Engineer: The target is an ABM domain-containing protein from Chloroflexota, and its site spans helices, strands and loops. The binder is a 79-residue minibinder.

Target: MRNYINLQIISWSLIIIKVRVNVLIVQRTYTPKPGKGGLTTLLKMVNESTIAIGLPEVKVYRKFLGPHGTVITIQEWNSIEDYNNSRDTVRQTKEITSIFEKIYPLLDNTHVTEILESA

Starting binder: QTFEEGMGQDLSAAKLYMLLREASEELKAKGKEPSDAEIRAAVKKVRQKHEEYLKAEGLPPSKSTEEDLVAGLRGMLEQ

The predicted pose of the binder on its target:
């Protein structure tokens, strides 16, 4: 029994334990070629397809005071494992991959992925 | 640019995060606050492991600097 937490104490602890939300933010930065439009619309379509398969929503932002035309997406994940394990699902979702085939001709380079965590 | 190249960015970032988390856990297991030298040594190991992963997967080299990774590791140690 030394290795067991008392179930009654665990039940009380679950009631009074502050829920720690360790949200990981996956941030993607897309840099379009000069004069190329439509990136925001396509990324919003990626969002619709993403939520349709049960993955976290993709929020789409344009940089106001950054390099012109740059688009940022934000996606919140409960764990790095959930994010990493989702990559095969995305690869296998033709509705998503077909939208990205329209996105990449608009870009100078592939997007940059950064992971943010709460301080 | 292709979808697979973009997926490579996603996979590269995830692997780097996991390697930094592993390094943070190893440093914390030592039971005392790591020195700057220990942190930088851990970062160099993370960069080496990440580079090996990227090469094995046929992915481009990381653009993260040593100082980026030091800052990331310090942030994880504060958790």
């Amino acid at each position: 029994m030394r290795n067991y937490i008392n179930l009654q104490i665990i039940s009380w602890s679950l009631i009074i334990i502050k829920v720690r939300v360790n949200v990981l933010i996956v941030q993607r930065t897309y840099t379009p070629k000069p004069g190329k439009g439509g990136l925001t619309t396509l990324l919003k379509m990626v969002n619709e397809s993403t939520i349709a398969i049960g993955l976290p929503e993709v929020k789409v932002y344009r940089k106001f005071l950054g390099p012109h035309g740059t688009v940022i997406t934000i996606q919140e994940w409960n764990s790095i494992e959930d994010y990493n394990n989702s990559r095969d699902t995305v690869r296998q979702t033709k509705e998503i991959t077909s939208i990205f085939e329209k996105i990449y001709p608009l870009l100078d380079n592939t997007h940059v992925t950064e992971i943010l965590e709460s301080a | 640019q292709t979808f697979e190249e973009g997926m490579g960015q996603d996979l590269s970032a995830a692997k780097l995060y996991m390697l930094l988390r592993e390094a943070s856990e190893e440093l914390k297991a030592k039971g005392k606050e790591p020195s700057d030298a220990e942190i930088r040594a851990a970062v160099k190991k993370v960069r080496q492991k990440h580079e090996e992963y990227l090469k094995a997967e046929g992915l481009p080299p990381s653009k993260s600097t040593e100082e980026d990774l030091v800052a990331g590791l310090r942030g994880m140690l504060e958790q």

Analyst: All structures and binding changes here are predicted, not measured in the lab. Each design modifies the template, the best binder so far.

Engineer: What do M7F and R21Q do in the binder's first helix?

Analyst: The design ranks lower. Phe7 keeps methionine's contacts with target Arg87, Val90 and Arg91, but neutral Gln21 loses the salt bridge to target Glu81, the likelier cost.

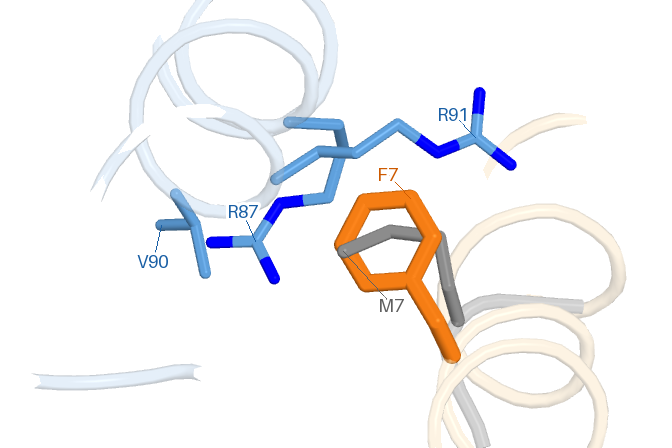
M7F beside target Arg87, Val90 and Arg91, with the old side chain gray, the new orange and target residues blue. Throughout, dashed lines are the polar contacts of just the one model drawn; the text follows the consensus of the predictions, so the two can differ.

Engineer: And F3L with Q9I?

Analyst: They are predicted to impair binding. Phe3 lies against target Val90, Arg91, Thr97 and Phe100; the smaller leucine trades the first two for Tyr104. Ile9 loses target His111, and binder Glu4 loses its salt bridge to Arg91. Either substitution could be responsible.

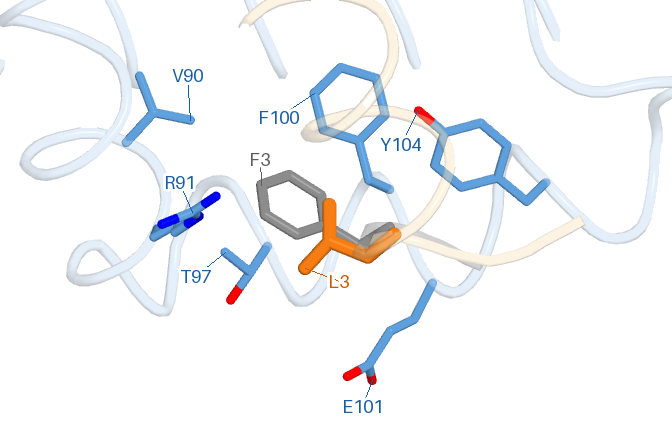
F3L among target Val90, Arg91, Thr97, Phe100 and Tyr104.

Engineer: What about A14L and R21H?

Analyst: This ranks lower. Leu14 touches target Ile80, Tyr83 and Asn84 as alanine does, but binder Asp10 loses Tyr83, perhaps through crowding. His21 also gives up the bridge to target Glu81.

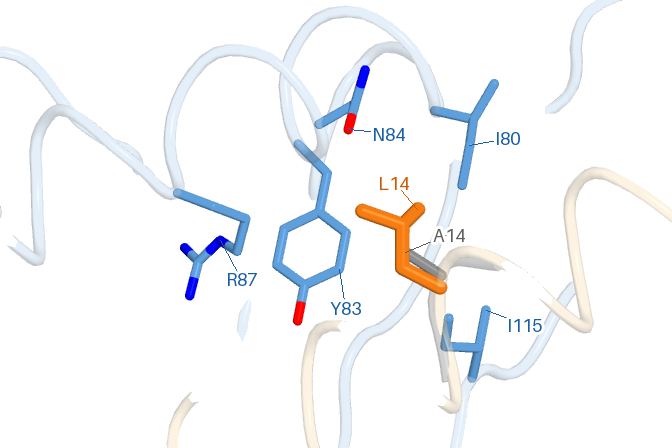
A14L beside target Ile80, Tyr83 and Asn84.

Engineer: How do M7D and Q79K fare?

Analyst: The ranking is about the same, so the template stays. Asp7 exchanges packing for salt bridges to target Arg87 and Arg91, while terminal Lys79 replaces hydrogen bonds to target Glu117 and Ser118 with a bridge to Glu117. Binder Glu4 loses Arg91, so gains and losses may cancel.

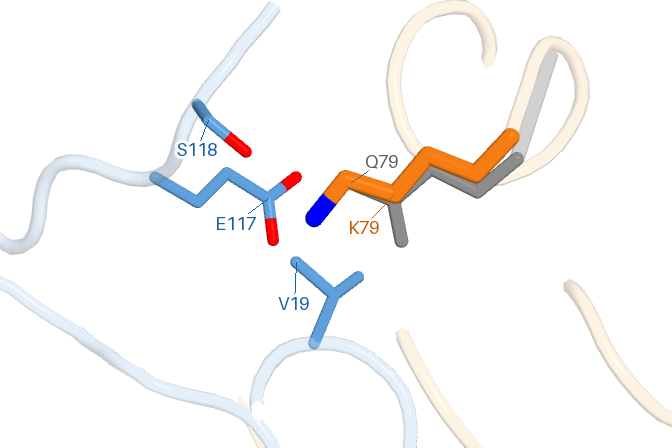
Q79K near target Glu117 and Ser118.

Engineer: Q1V with A14N?

Analyst: The design ranks far lower. In the template, Gln1 touches target Tyr104 and Asn109 and hydrogen-bonds to the Thr110 backbone, while Ala14 sits against a target helix. The altered binder cannot be placed reliably, so contacts cannot explain the drop.

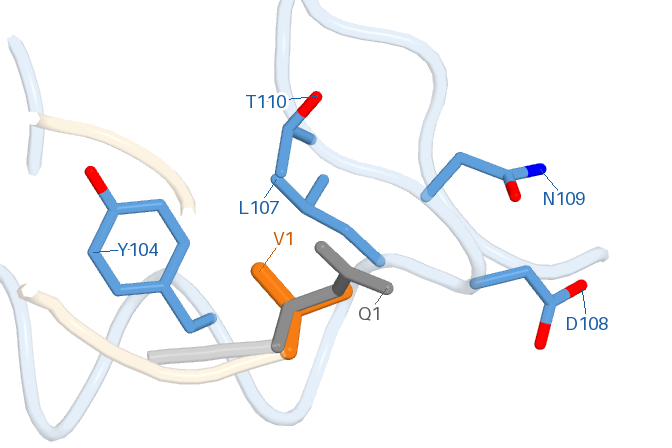
Q1V with target Tyr104, Asn109 and Thr110.

Engineer: What happens with P34A and M76R?

Analyst: They are predicted to improve binding, and this becomes the template. Met76, in the binder's third helix, only grazes target Glu117, whereas positively charged arginine forms a salt bridge with it. That probably matters more than binder loop position 34, which has no stable target contact before or after.

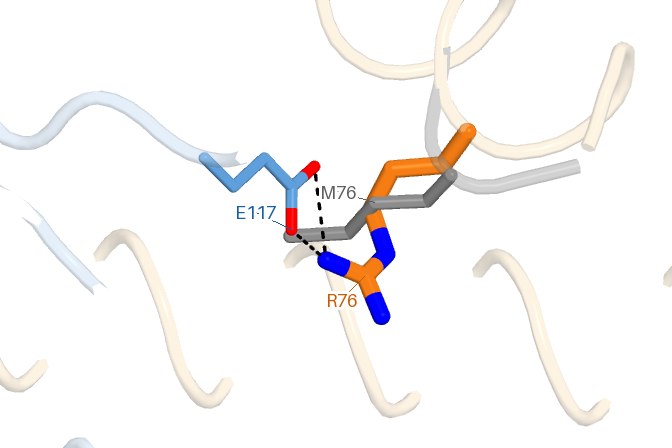
M76R beside target Glu117.

Engineer: And M7I with L69K?

Analyst: The design ranks higher, and both carry forward. Ile7 keeps target Arg87 but drops Val90 and Arg91, while position 69, in the binder's third helix, stays out of steady contact. The contacts don't explain this gain.

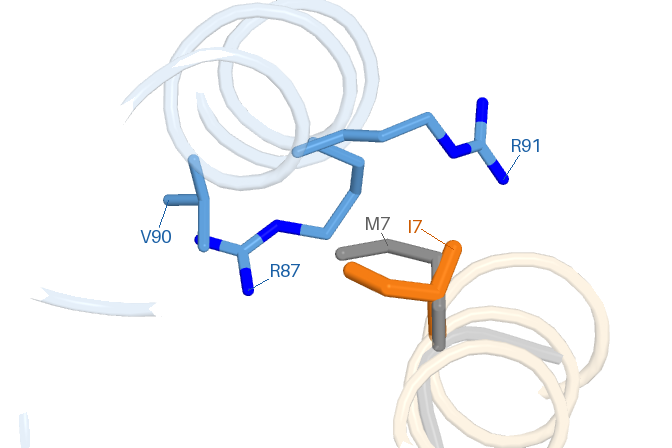
M7I near target Arg87, Val90 and Arg91.

Engineer: What about A14V and Y17H?

Analyst: They are predicted to impair binding severely. The template's Tyr17 rests on target Leu24, Ile80 and Ile115 and hydrogen-bonds to Glu117. Histidine may cover that hydrophobic patch poorly, and branched valine may crowd position 14, but there is no dependable pose to check.

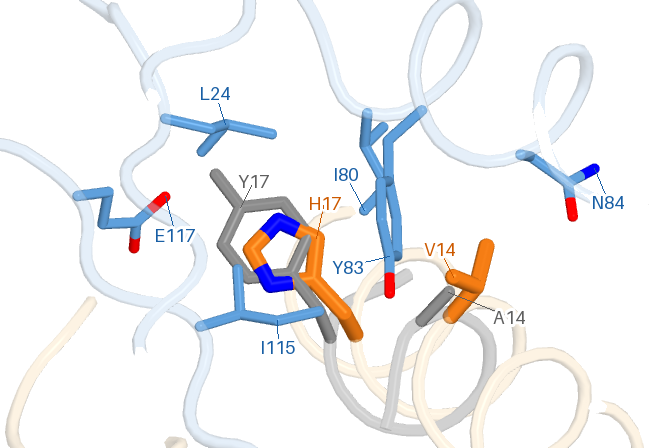
Y17H and A14V with target Leu24, Ile80, Tyr83, Asn84, Ile115 and Glu117.

Engineer: Y17F together with R76M?

Analyst: That ranks far lower. Phe17 keeps the hydrophobic packing but lacks the hydroxyl that bonds to target Glu117, and Met76 loses the salt bridge to the same residue. Both links vanish together, so their shares are unclear.

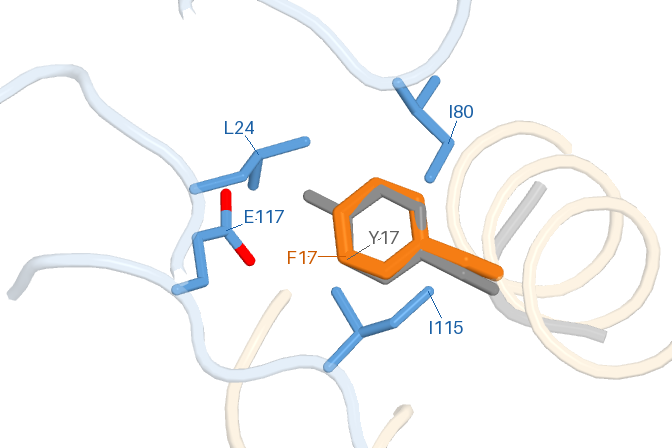
Y17F against target Leu24, Ile80, Ile115 and Glu117.

Engineer: How do Q9E and Y53W fare?

Analyst: The design ranks higher and becomes the template. Gln9 touches target Val112 and Thr113; Glu9 keeps both, adds His111 and hydrogen-bonds to the Thr113 backbone. This fuller contact with the strand plausibly helps, since position 53, in the binder's second helix, has no lasting target contact either way.

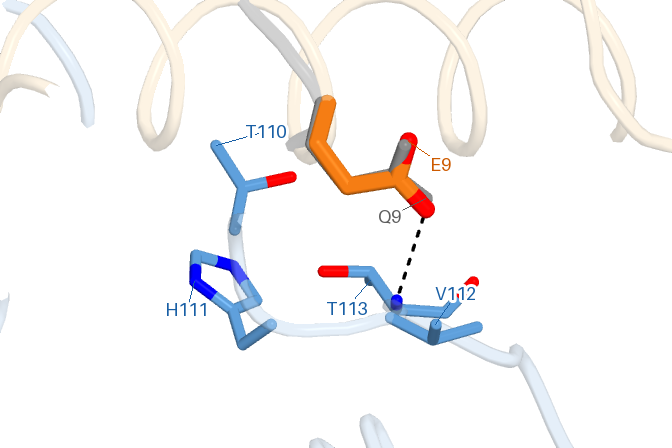
Q9E alongside target His111, Val112 and Thr113.

Engineer: And E9T with Y17L?

Analyst: It ranks far lower, with no trustworthy pose. Threonine may be too short for Glu9's strand contacts, and leucine lacks Tyr17's ring and hydroxyl, but both explanations are inferences.

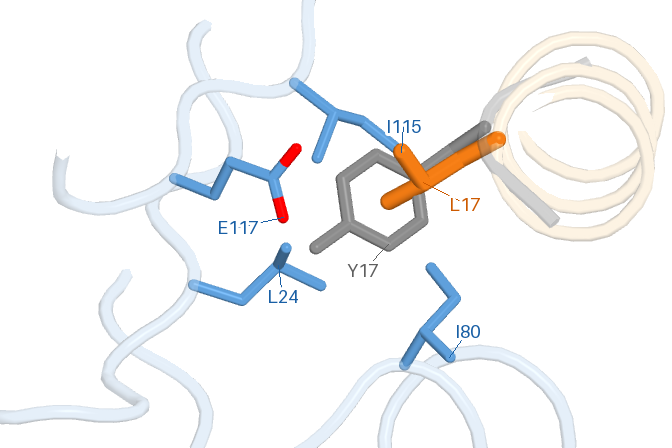
Y17L with target Leu24, Ile80, Ile115 and Glu117.

Engineer: What do M18H and R76K do?

Analyst: They are predicted to impair binding. Met18 touches target Ile80 and Asn84, whereas His18 touches Ile80 and Glu81. Lys76 preserves the bridge to target Glu117, which suggests that losing methionine's flexible packing is the cost, though lysine may contribute.

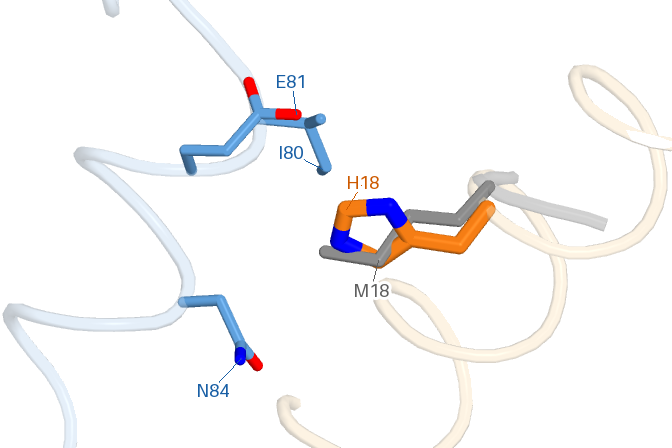
M18H beside target Ile80, Glu81 and Asn84.

Engineer: E9D and A14P?

Analyst: This design ranks far lower. The shorter Asp9 keeps the backbone bond to target Thr113 but loses its packing. Pro14 retains alanine's neighbors, yet proline probably distorts the helix: binder Phe3 loses target Val90, and binder Ile7 loses target Arg87.

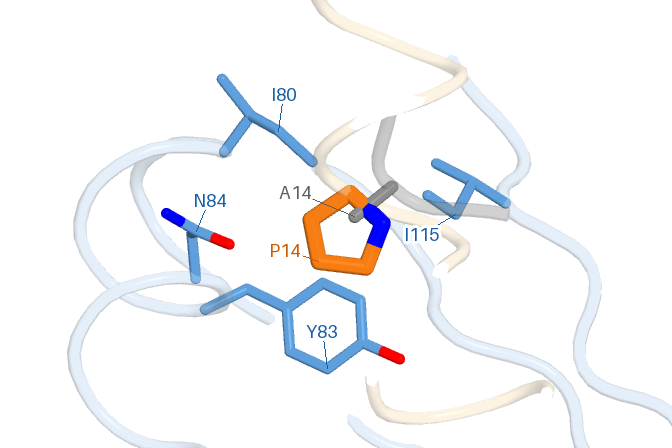
A14P against target Ile80, Tyr83 and Asn84.

Engineer: What about E9Q with R76M?

Analyst: The pair is predicted to impair binding sharply. Gln9 loses target His111 but keeps the Thr113 backbone bond, while Met76 forfeits the bridge to target Glu117. The modest change at position 9 suggests the missing arginine is the larger cause.

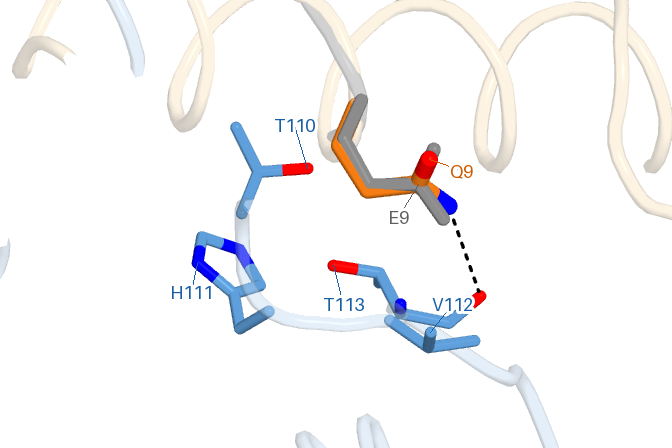
E9Q alongside target His111, Val112 and Thr113.

Engineer: And L11N with R21L?

Analyst: The design ranks lower. Asn11 keeps leucine's contact with target Arg87 and adds a hydrogen bond to Arg91, but Leu21 cannot pair with target Glu81. That loss may outweigh the gains, which include binder Ile7 reaching target Val90 and Arg91.

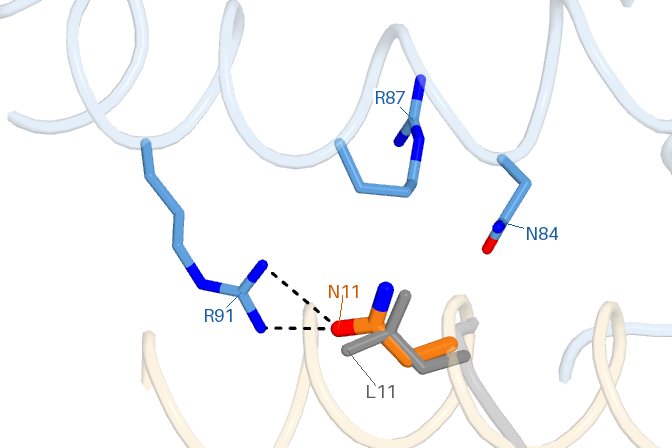
L11N near target Asn84, Arg87 and Arg91.

Engineer: How do E9R and Y17W fare?

Analyst: They rank far lower. Arg9 reverses the charge and leaves the strand, only brushing target Thr110 and His111. Trp17 still covers the hydrophobic patch but loses the hydrogen bond to target Glu117. Both losses could matter.

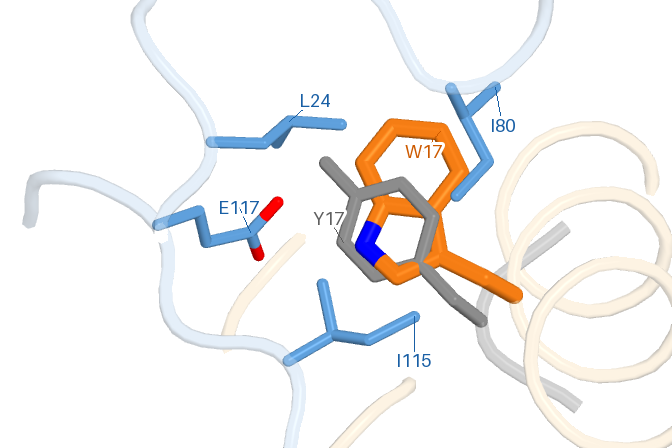
Y17W against target Leu24, Ile80, Ile115 and Glu117.

Engineer: Which design is best overall?

Analyst: The one carrying M7I, Q9E, P34A, Y53W, L69K and M76R. It ranks far higher than the start, and its interface is predicted with confidence.

Final binder: QTFEEGIGEDLSAAKLYMLLREASEELKAKGKEASDAEIRAAVKKVRQKHEEWLKAEGLPPSKSTEEDKVAGLRGRLEQ

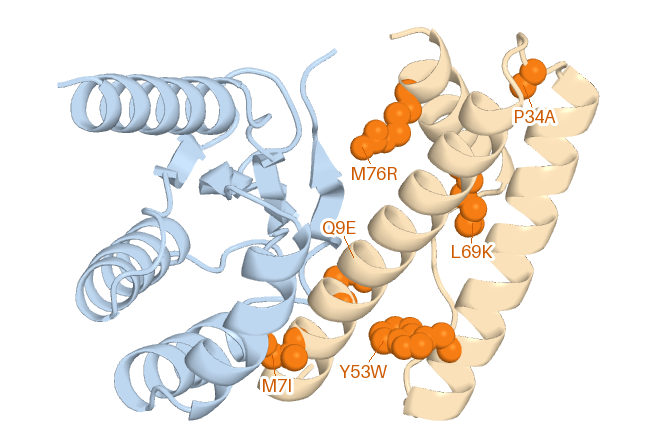
The final complex, with the target pale blue, the binder pale orange and side chains that differ from the start as orange spheres.

Engineer: So what does this target want from a binder?

Analyst: The predictions favor a helix combining hydrophobic packing with complementary charges. Binder Phe3 covers the patch around target Val90 and Phe100, small Ala14 and flexible Met18 meet target Ile80 and Asn84, and binder Tyr17 supplies both a ring and a hydroxyl. Binder Glu9 lies along the strand, while Asp10, never varied, bridges target Arg28 and Arg87. Binder Glu4, Arg21 and Arg76 pair with target Arg91, Glu81 and Glu117, respectively.

Because the substitutions come in pairs, individual preferences remain inferences. Still, the predictions disfavor larger residues or proline at binder position 14, replacing Tyr17, and removing the positive charge at 21 or 76.